Nanobody mutants against a putative tRNA (cytidine(34)-2'-O)-methyltransferase

The target is a putative bacterial tRNA (cytidine(34)-2'-O)-methyltransferase, and the binder is a nanobody. Residues are numbered sequentially along each chain shown.

Target sequence: MNPPPQPCFNIVLVAPEIPQNTGSIGRLCVCVDAALHLIKPLGFSLDEAHLRRAGLDYWPYLNWSLYENWNDFLARNNNPENMIFCSTKTTQNLYECTLRPGDWLVFGNEGHGLPPDFYEKYADKLFTIPMPGQHARSHNLANAVSIALYEGLRQMYWSKVL

Starting nanobody sequence: QVQLQESGGGLVQPGGSLRLSCAASGDVSRIVLMGWYRQSPGKQRELVATITKRGVTNHVYSVKGRFTISRENAKNAWYLQMNSLKPEDTGVYYCHALLNDGSESWGQGTQVTVSS

Co-folded model of the target and the binder:
Amino acid sequence: MNPPPQPCFNIVLVAPEIPQNTGSIGRLCVCVDAALHLIKPLGFSLDEAHLRRAGLDYWPYLNWSLYENWNDFLARNNNPENMIFCSTKTTQNLYECTLRPGDWLVFGNEGHGLPPDFYEKYADKLFTIPMPGQHARSHNLANAVSIALYEGLRQMYWSKVL
Amino acid sequence: QVQLQESGGGLVQPGGSLRLSCAASGDVSRIVLMGWYRQSPGKQRELVATITKRGVTNHVYSVKGRFTISRENAKNAWYLQMNSLKPEDTGVYYCHALLNDGSESWGQGTQVTVSS
């Protein structure tokens, strides 16, 4: 099995609010050579002392970028077309999506999810991660990223083994 | 503020039809996504269908082909046409709006009961 291209996927966090979630996602991205894209405003400081409190000792190995806003992200990445957006407010199941190497997996923040205008602008590119539990309202951000990223890896590497 | 009012629920036999209506009032220009959710006893509220301002729709797989969400811009209203109803469709149905600041508005709910 050939190794995936680098990055295997691009993880995009829009206005993340909780440093521990971003820290966990950063570690995950280092583990699989995914790129991390952070779009301001952030709910936390990225200075080294703050990163140490969040347990981000792998930060030097992380392929990451910081953007002033969504338009800055689009401009600096040449308007990516292979984006899919995670939300609880849609019905397209993650496991019905085809995930290809280098795809852009976009996640909203912990408090408000995706920017509201994304639902019209990207209406055909939304997906959800099923939550069959009786009391669940949403997945934790780091968990949602892990599930979606590893479904992408499963499709690339292990679809024939499973 | 945005206020939502549902109507159209009731008791129906399996295979029957109902049409739910949601009327929005207040700052309706703030609405960016419209939808319907349902809640069965002992379960969490789950999404049934959404529609965007341009009319792009999504339906959960279990209702696809049986339920149709639609909207009427002139009346600030959206609807859920429910055909071929099954007992598992029983629950309280809520209309839902996502606003342009990320906040949500909900109706009070209308009971749909599918039983012989």

All structures and binding outcomes described here come from computational prediction; none has been measured.

The first mutant has serine in place of Leu33, in CDR1. Carrying this change, the binder is predicted to attach far less firmly to the target, so the starting design remains the current lead. There, the binder's Leu33 packs against target Lys89 and Tyr119. The model finds no reliable placement for Ser33. Serine is smaller and more polar, which probably leaves this largely nonpolar contact unfilled.

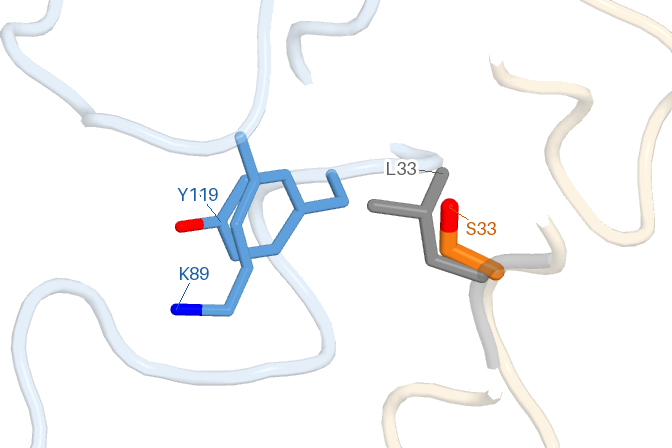
Serine in place of Leu33 (orange; old side chain gray), laid onto the earlier design's pose, with target Lys89 and Tyr119 in blue. These views use one predicted model apiece and draw its polar contacts as dashes; only those that persist from model to model count as bonds in the text.

The next mutant combines glycine in place of Leu33 with glutamine in place of Asp101, in CDR3. Next to the current lead, it is predicted to bind much worse, and neither change is kept. Leu33 again loses its packing on target Lys89 and Tyr119, while Asp101 only grazes target Pro116 to begin with. Neither new residue is placed reliably. Glycine has no side chain to fill the space, a likely contributor, but the pair does not separate the two effects.

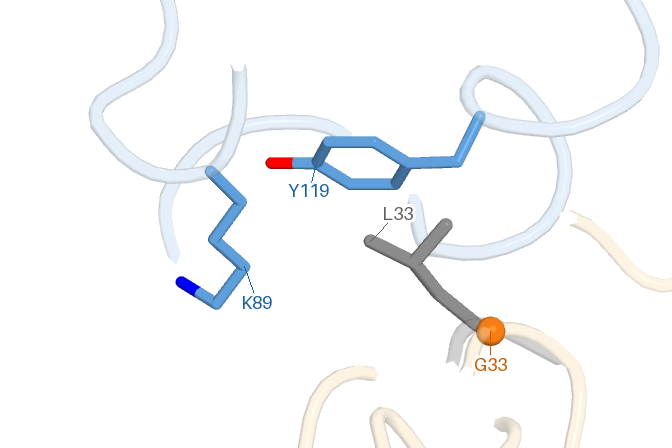
Glycine in place of Leu33, laid onto the earlier design's pose, with target Lys89 and Tyr119.

Two CDR2 changes follow: lysine in place of Thr52 and leucine in place of His59. Their likely joint effect is much weaker predicted binding, and the current lead stands. In the lead, the side chain of Thr52 hydrogen-bonds to target Glu120, and the backbone of His59 hydrogen-bonds to target Thr91. Neither contact is reliably modelled in the mutant. A positive lysine might seem suited to the negative Glu120, so charge alone does not explain the loss, and the responsible change is unresolved.

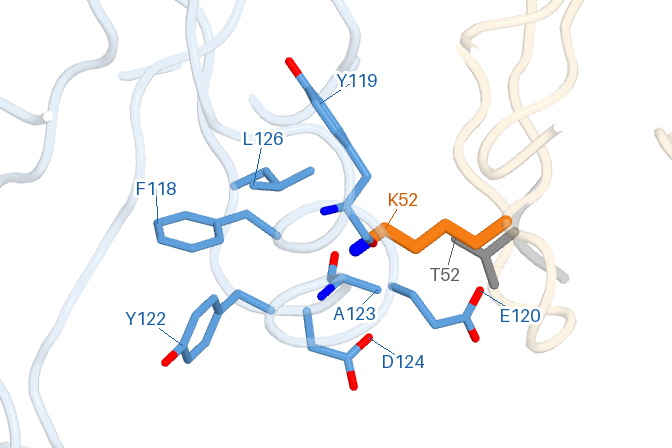
Lysine in place of Thr52, laid onto the earlier design's pose, with target residues including Tyr119, Glu120 and Ala123.

Another mutant has isoleucine in place of Lys53, in CDR2, and arginine in place of Leu98, in CDR3. The interface after these changes is predicted to be far less stable, and both are dropped. The backbone of Lys53 hydrogen-bonds to target Glu120, while Leu98 packs on target Lys89, Pro116 and Tyr119. The model places neither replacement dependably. Arginine may bring unwelcome positive charge toward Lys89, though the paired design cannot assign blame.

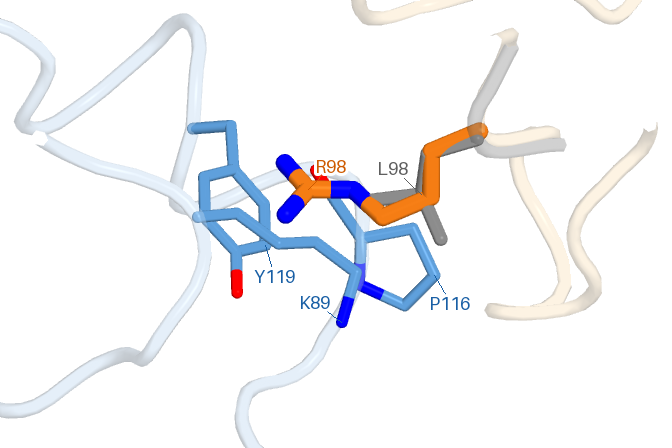
Arginine in place of Leu98, laid onto the earlier design's pose, with target Lys89, Pro116 and Tyr119.

Tyrosine in place of Gly102, in CDR3 — predicted call: better. The change is carried forward, and this mutant becomes the current lead. Gly102 makes only slight contact with target His112 and Pro116. Tyr102 packs against both and also against Pro115. The broad aromatic side chain plausibly covers a proline-rich surface that glycine leaves exposed.

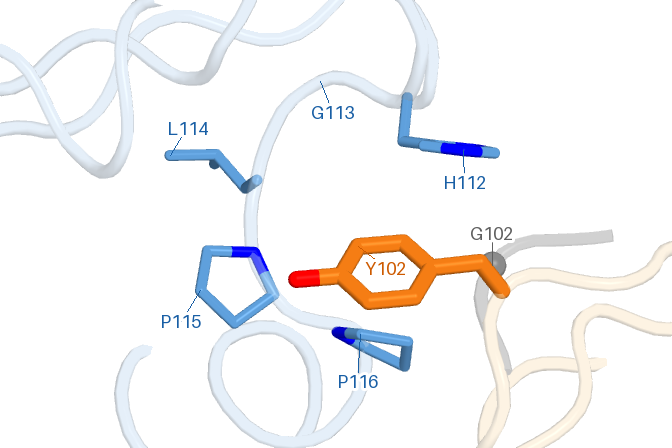
Tyrosine in place of Gly102, with target His112, Gly113, Leu114, Pro115 and Pro116.

The next mutant has arginine in place of Leu33 and aspartate in place of Asn100, in CDR3. Applied to the current lead, the pair is expected to disfavor binding strongly, and the lead is unchanged. Leu33 packs on target Lys89 and Tyr119; Asn100 makes only marginal contact with target Pro116. Neither replacement has a dependable predicted position. Arginine's positive charge is a poor match for Lys89 and may contribute, but the changes are not tested separately here.

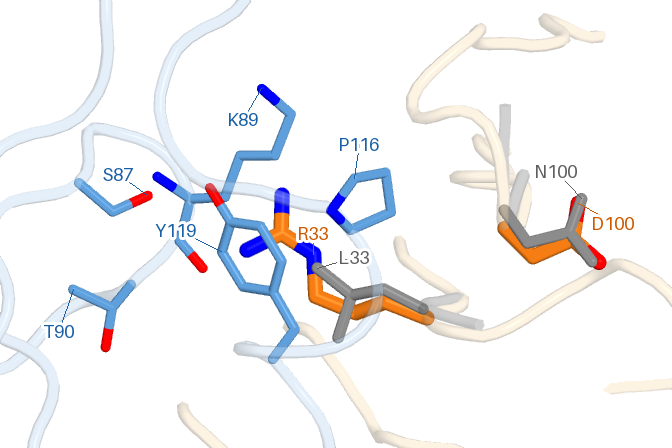
Arginine in place of Leu33 and aspartate in place of Asn100, laid onto the earlier design's pose, with target residues including Lys89, Pro116 and Tyr119.

Carrying phenylalanine in place of Thr52, the binder is predicted to attach less firmly, and threonine is retained. In this lead, Thr52 lightly touches target Tyr119, Glu120 and Ala123. Phe52 packs on Tyr119, Ala123 and Leu126, but the backbone hydrogen bonds from the binder's Lys53 and Arg54 to Glu120 disappear, and Val32 shifts its packing from Pro116 to Glu120. The bulk of phenylalanine probably disturbs its surroundings more than its new packing repays.

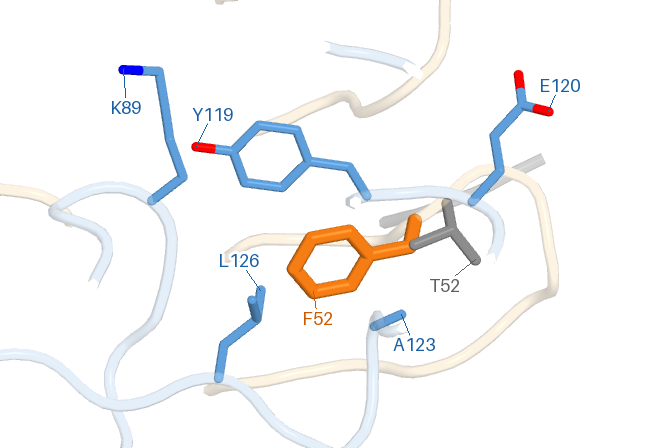
Phenylalanine in place of Thr52, with target Lys89, Tyr119, Glu120, Ala123 and Leu126.

Next to the current lead, the mutant with glutamine in place of Leu99, in CDR3, is predicted to bind about equally well. The change is not carried forward. Both Leu99 and Gln99 make only faint contact with target Pro116. With so little contact on either side of the change, the switch from nonpolar to polar probably matters little.

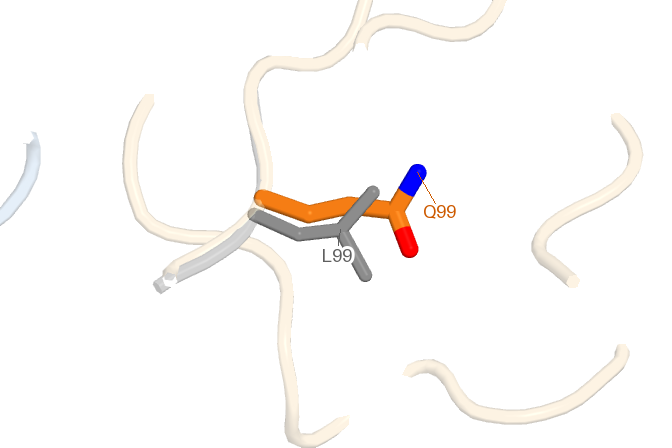
Glutamine in place of Leu99; no target residue is close enough to be drawn.

A further CDR2 mutant has glycine in place of both Thr52 and Asn58. The likely effect of the two changes is much weaker predicted binding, so neither is kept. Gly52 has no steady contact with the target, and Gly58 only brushes Thr91, where Asn58 packs. New packing by the binder's Lys53 on Glu120 and Val56 on target Asp124 does not compensate. Loss of two side chains is a plausible cause, but their contributions remain mixed.

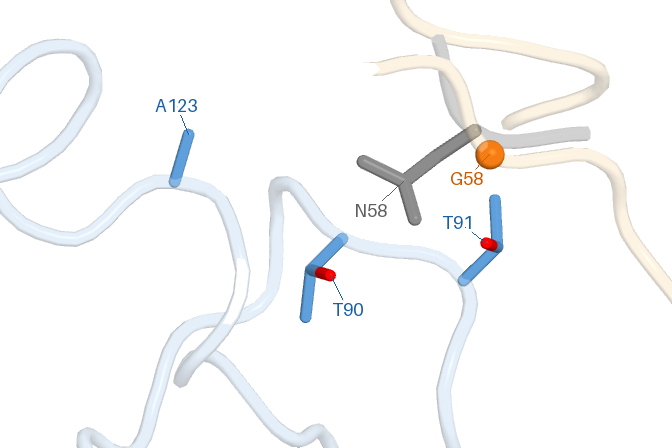
Glycine in place of Asn58, with target Thr90, Thr91 and Ala123.

The interface after phenylalanine in place of Leu33 is predicted to be far less stable, and leucine stays. Leu33 packs on both target Lys89 and Tyr119, whereas Phe33 packs only on Tyr119. Phenylalanine is nonpolar too, so greasiness alone is not enough at this position; its larger, flat ring probably fits less well than leucine.

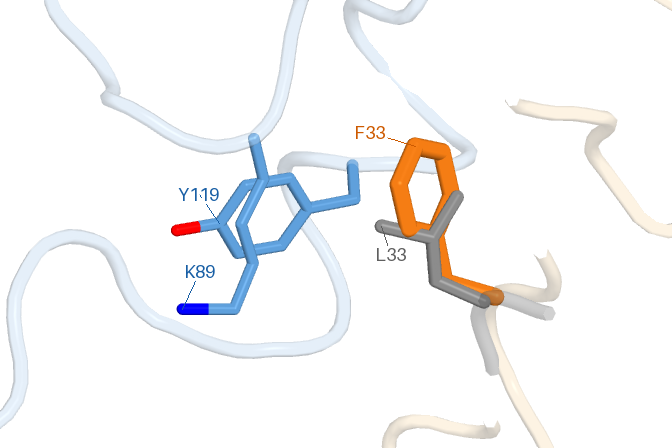
Phenylalanine in place of Leu33, with target Lys89 and Tyr119.

Serine in place of Lys53 together with tyrosine in place of Arg54, both in CDR2 — predicted call: much worse. The current lead is unchanged. Lys53 offers a backbone hydrogen bond to target Glu120, while Arg54 adds another, along with packing, a salt bridge and a side-chain hydrogen bond to the backbone of Glu120. None of these is reliably recovered. Removing two positive charges beside a negative glutamate is a likely factor, though the changes are not separated.

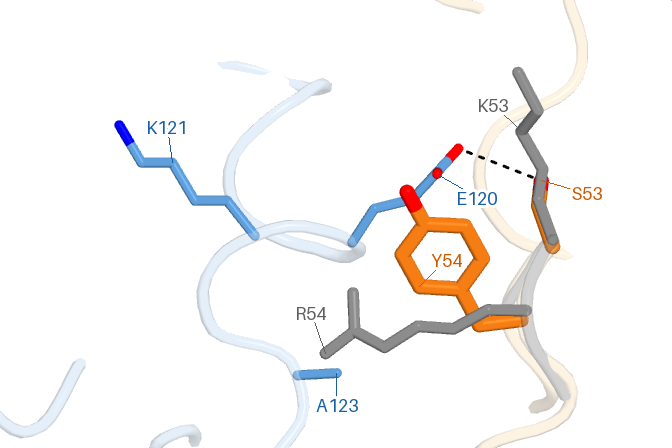
Tyrosine in place of Arg54 and serine in place of Lys53, with target Glu120, Lys121 and Ala123.

Applied to the current lead, histidine in place of Arg54 is expected to disfavor binding, and arginine is kept. His54 still packs on target Glu120 and hydrogen-bonds to it through its side chain. It loses the salt bridge, the backbone hydrogen bond and the side-chain bond to the backbone of Glu120. Histidine is mostly uncharged near neutral pH, so it probably complements the negative glutamate less well.

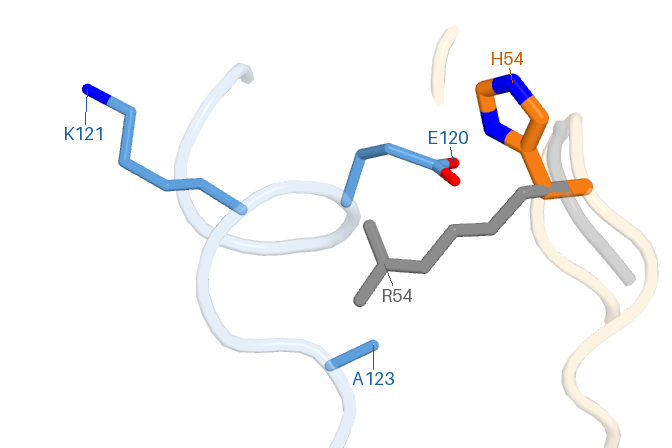
Histidine in place of Arg54, with target Glu120, Lys121 and Ala123.

Carrying threonine in place of Asn58 and valine in place of Tyr102, the binder is predicted to attach with about equal firmness. Neither change is carried forward. Thr58 keeps the packing on target Thr91 and adds a hydrogen bond to it. Val102 still packs on target His112 and Pro116 but not on Pro115, and the binder's Leu98 stops packing on Pro116. The gain and losses may offset one another, though the pair does not show this directly.

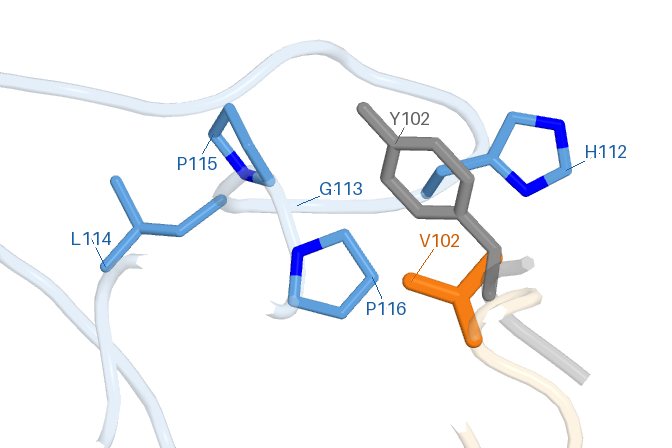
Valine in place of Tyr102, with target His112, Gly113, Leu114, Pro115 and Pro116.

Next to the current lead, the mutant with lysine in place of Tyr102 is predicted to bind much worse, and tyrosine remains. Lys102 still packs on target His112 and Pro116 but loses Pro115. Its charged end is probably a poor substitute for an uncharged side chain against this proline-rich surface.

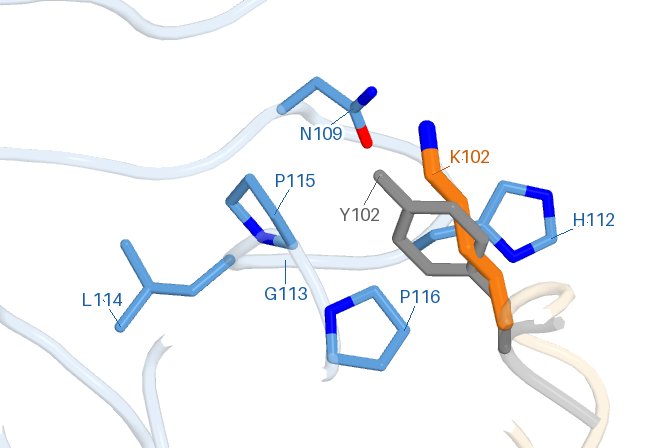
Lysine in place of Tyr102, with target residues including His112, Pro115 and Pro116.

The next mutant has phenylalanine in place of Leu98 and aspartate in place of Asn100, both in CDR3. The likely effect of the pair is stronger predicted binding; both changes are carried forward in a new current lead. Phe98 packs on the same target residues as Leu98: Lys89, Pro116 and Tyr119. Asp100, like Asn100, barely reaches Pro116. The salt bridge from the binder's Glu104 to Lys89 is lost. Phenylalanine's larger aromatic surface may help, but the contacts do not isolate its contribution.

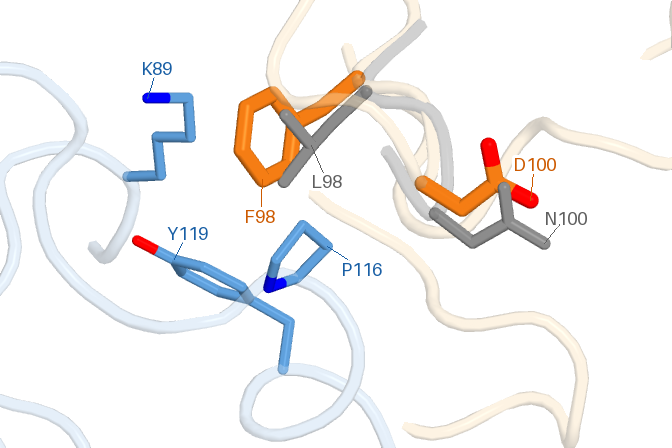
Phenylalanine in place of Leu98 and aspartate in place of Asn100, with target Lys89, Pro116 and Tyr119.

The interface after tyrosine in place of Phe98 is predicted to be less stable, so phenylalanine is retained. Tyr98 packs on the same target residues, Lys89, Pro116 and Tyr119, and the binder's Gln44 gains packing on target Gln134. These contacts do not explain the decline. The added polar hydroxyl may be unfavorable in this setting.

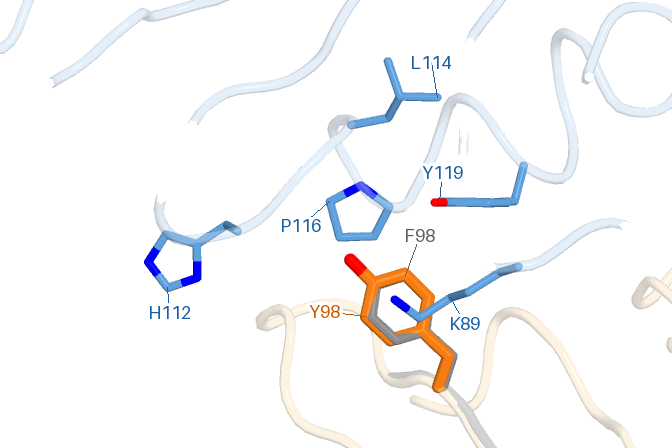
Tyrosine in place of Phe98, with target residues including Lys89, Pro116 and Tyr119.

Lysine in place of Arg54 with glycine in place of Asn58, both in CDR2 — predicted call: better. Both are carried forward, and the mutant becomes the current lead. Lys54 keeps the backbone hydrogen bond to and packing on target Glu120, but not arginine's salt bridge or side-chain hydrogen bond. Residue 58 contacts the target only lightly before and after. Lysine preserves the positive charge near Glu120, but the contacts do not explain the improvement, and credit cannot be divided.

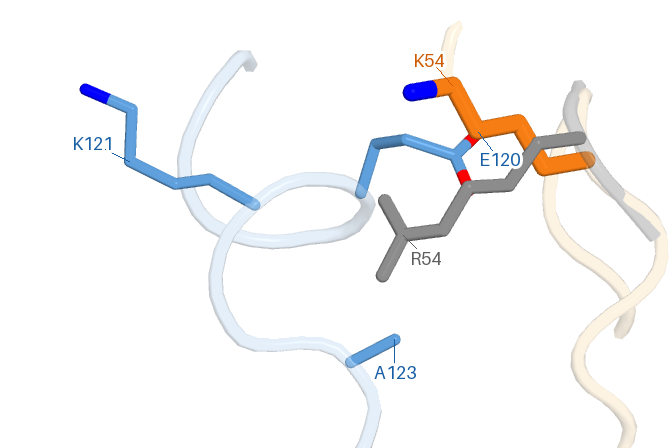
Lysine in place of Arg54, with target Glu120, Lys121 and Ala123.

Another mutant has phenylalanine in place of Leu33 and glutamate in place of His59. Applied to the current lead, the pair is expected to disfavor binding strongly, and neither change is kept. Phe33 packs on both target Lys89 and Tyr119, and the binder's Glu104 regains a salt bridge with Lys89. However, residue 59 loses its backbone hydrogen bond to Thr91, and Leu47 stops packing on Lys89. Phenylalanine's size may again be a problem, but this pair does not isolate it.

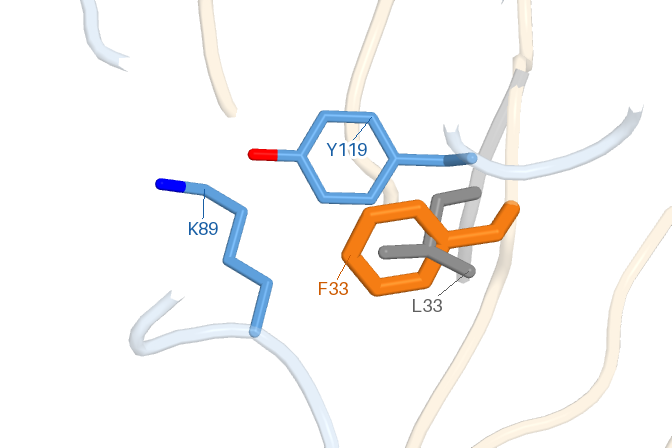
Phenylalanine in place of Leu33, with target Lys89 and Tyr119.

The overall best design therefore carries Lys54, Gly58, Phe98, Asp100 and Tyr102. It is predicted to bind far better than the starting design.

Best nanobody sequence: QVQLQESGGGLVQPGGSLRLSCAASGDVSRIVLMGWYRQSPGKQRELVATITKKGVTGHVYSVKGRFTISRENAKNAWYLQMNSLKPEDTGVYYCHAFLDDYSESWGQGTQVTVSS

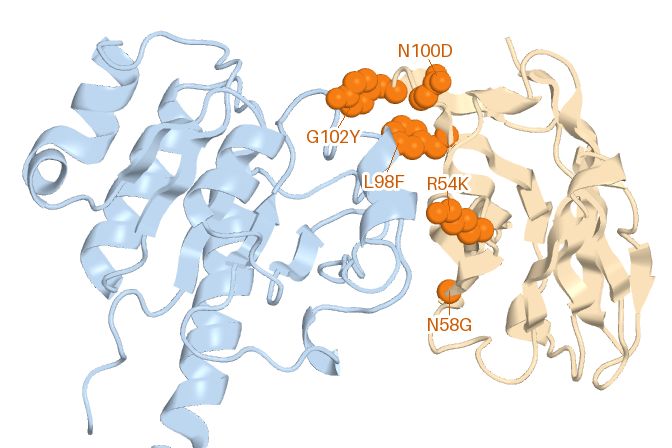
The whole final complex, with the target pale blue, the binder pale orange, and the side chains that differ from the start as orange spheres.

The predictions favor a binder that places nonpolar side chains against target Lys89, Pro116 and Tyr119, and positive charge beside Glu120. At position 33, leucine is preferred: serine and phenylalanine each fail alone, and glycine and arginine fail in pairs. At 98, phenylalanine is the favored choice, although it arrives with Asp100; tyrosine is worse, and arginine fails in a pair. At 102, a sizeable uncharged side chain suits His112 and the neighboring prolines. Tyrosine improves on glycine, valine holds level alongside Thr58, and lysine is strongly disfavored.

Near Glu120, position 54 favors arginine or lysine over histidine, but lysine's advantage over arginine is unproven because Gly58 comes with it. Threonine is the safest choice at 52: phenylalanine is worse alone, and lysine and glycine fail in pairs. Changes at 53 and 59 also appear only in failing pairs, so caution is sensible there, without firm blame. Positions 58 and 99 look more tolerant. The main things to avoid are extra bulk at 33 or 52, positive charge facing Lys89, and loss of positive charge beside Glu120.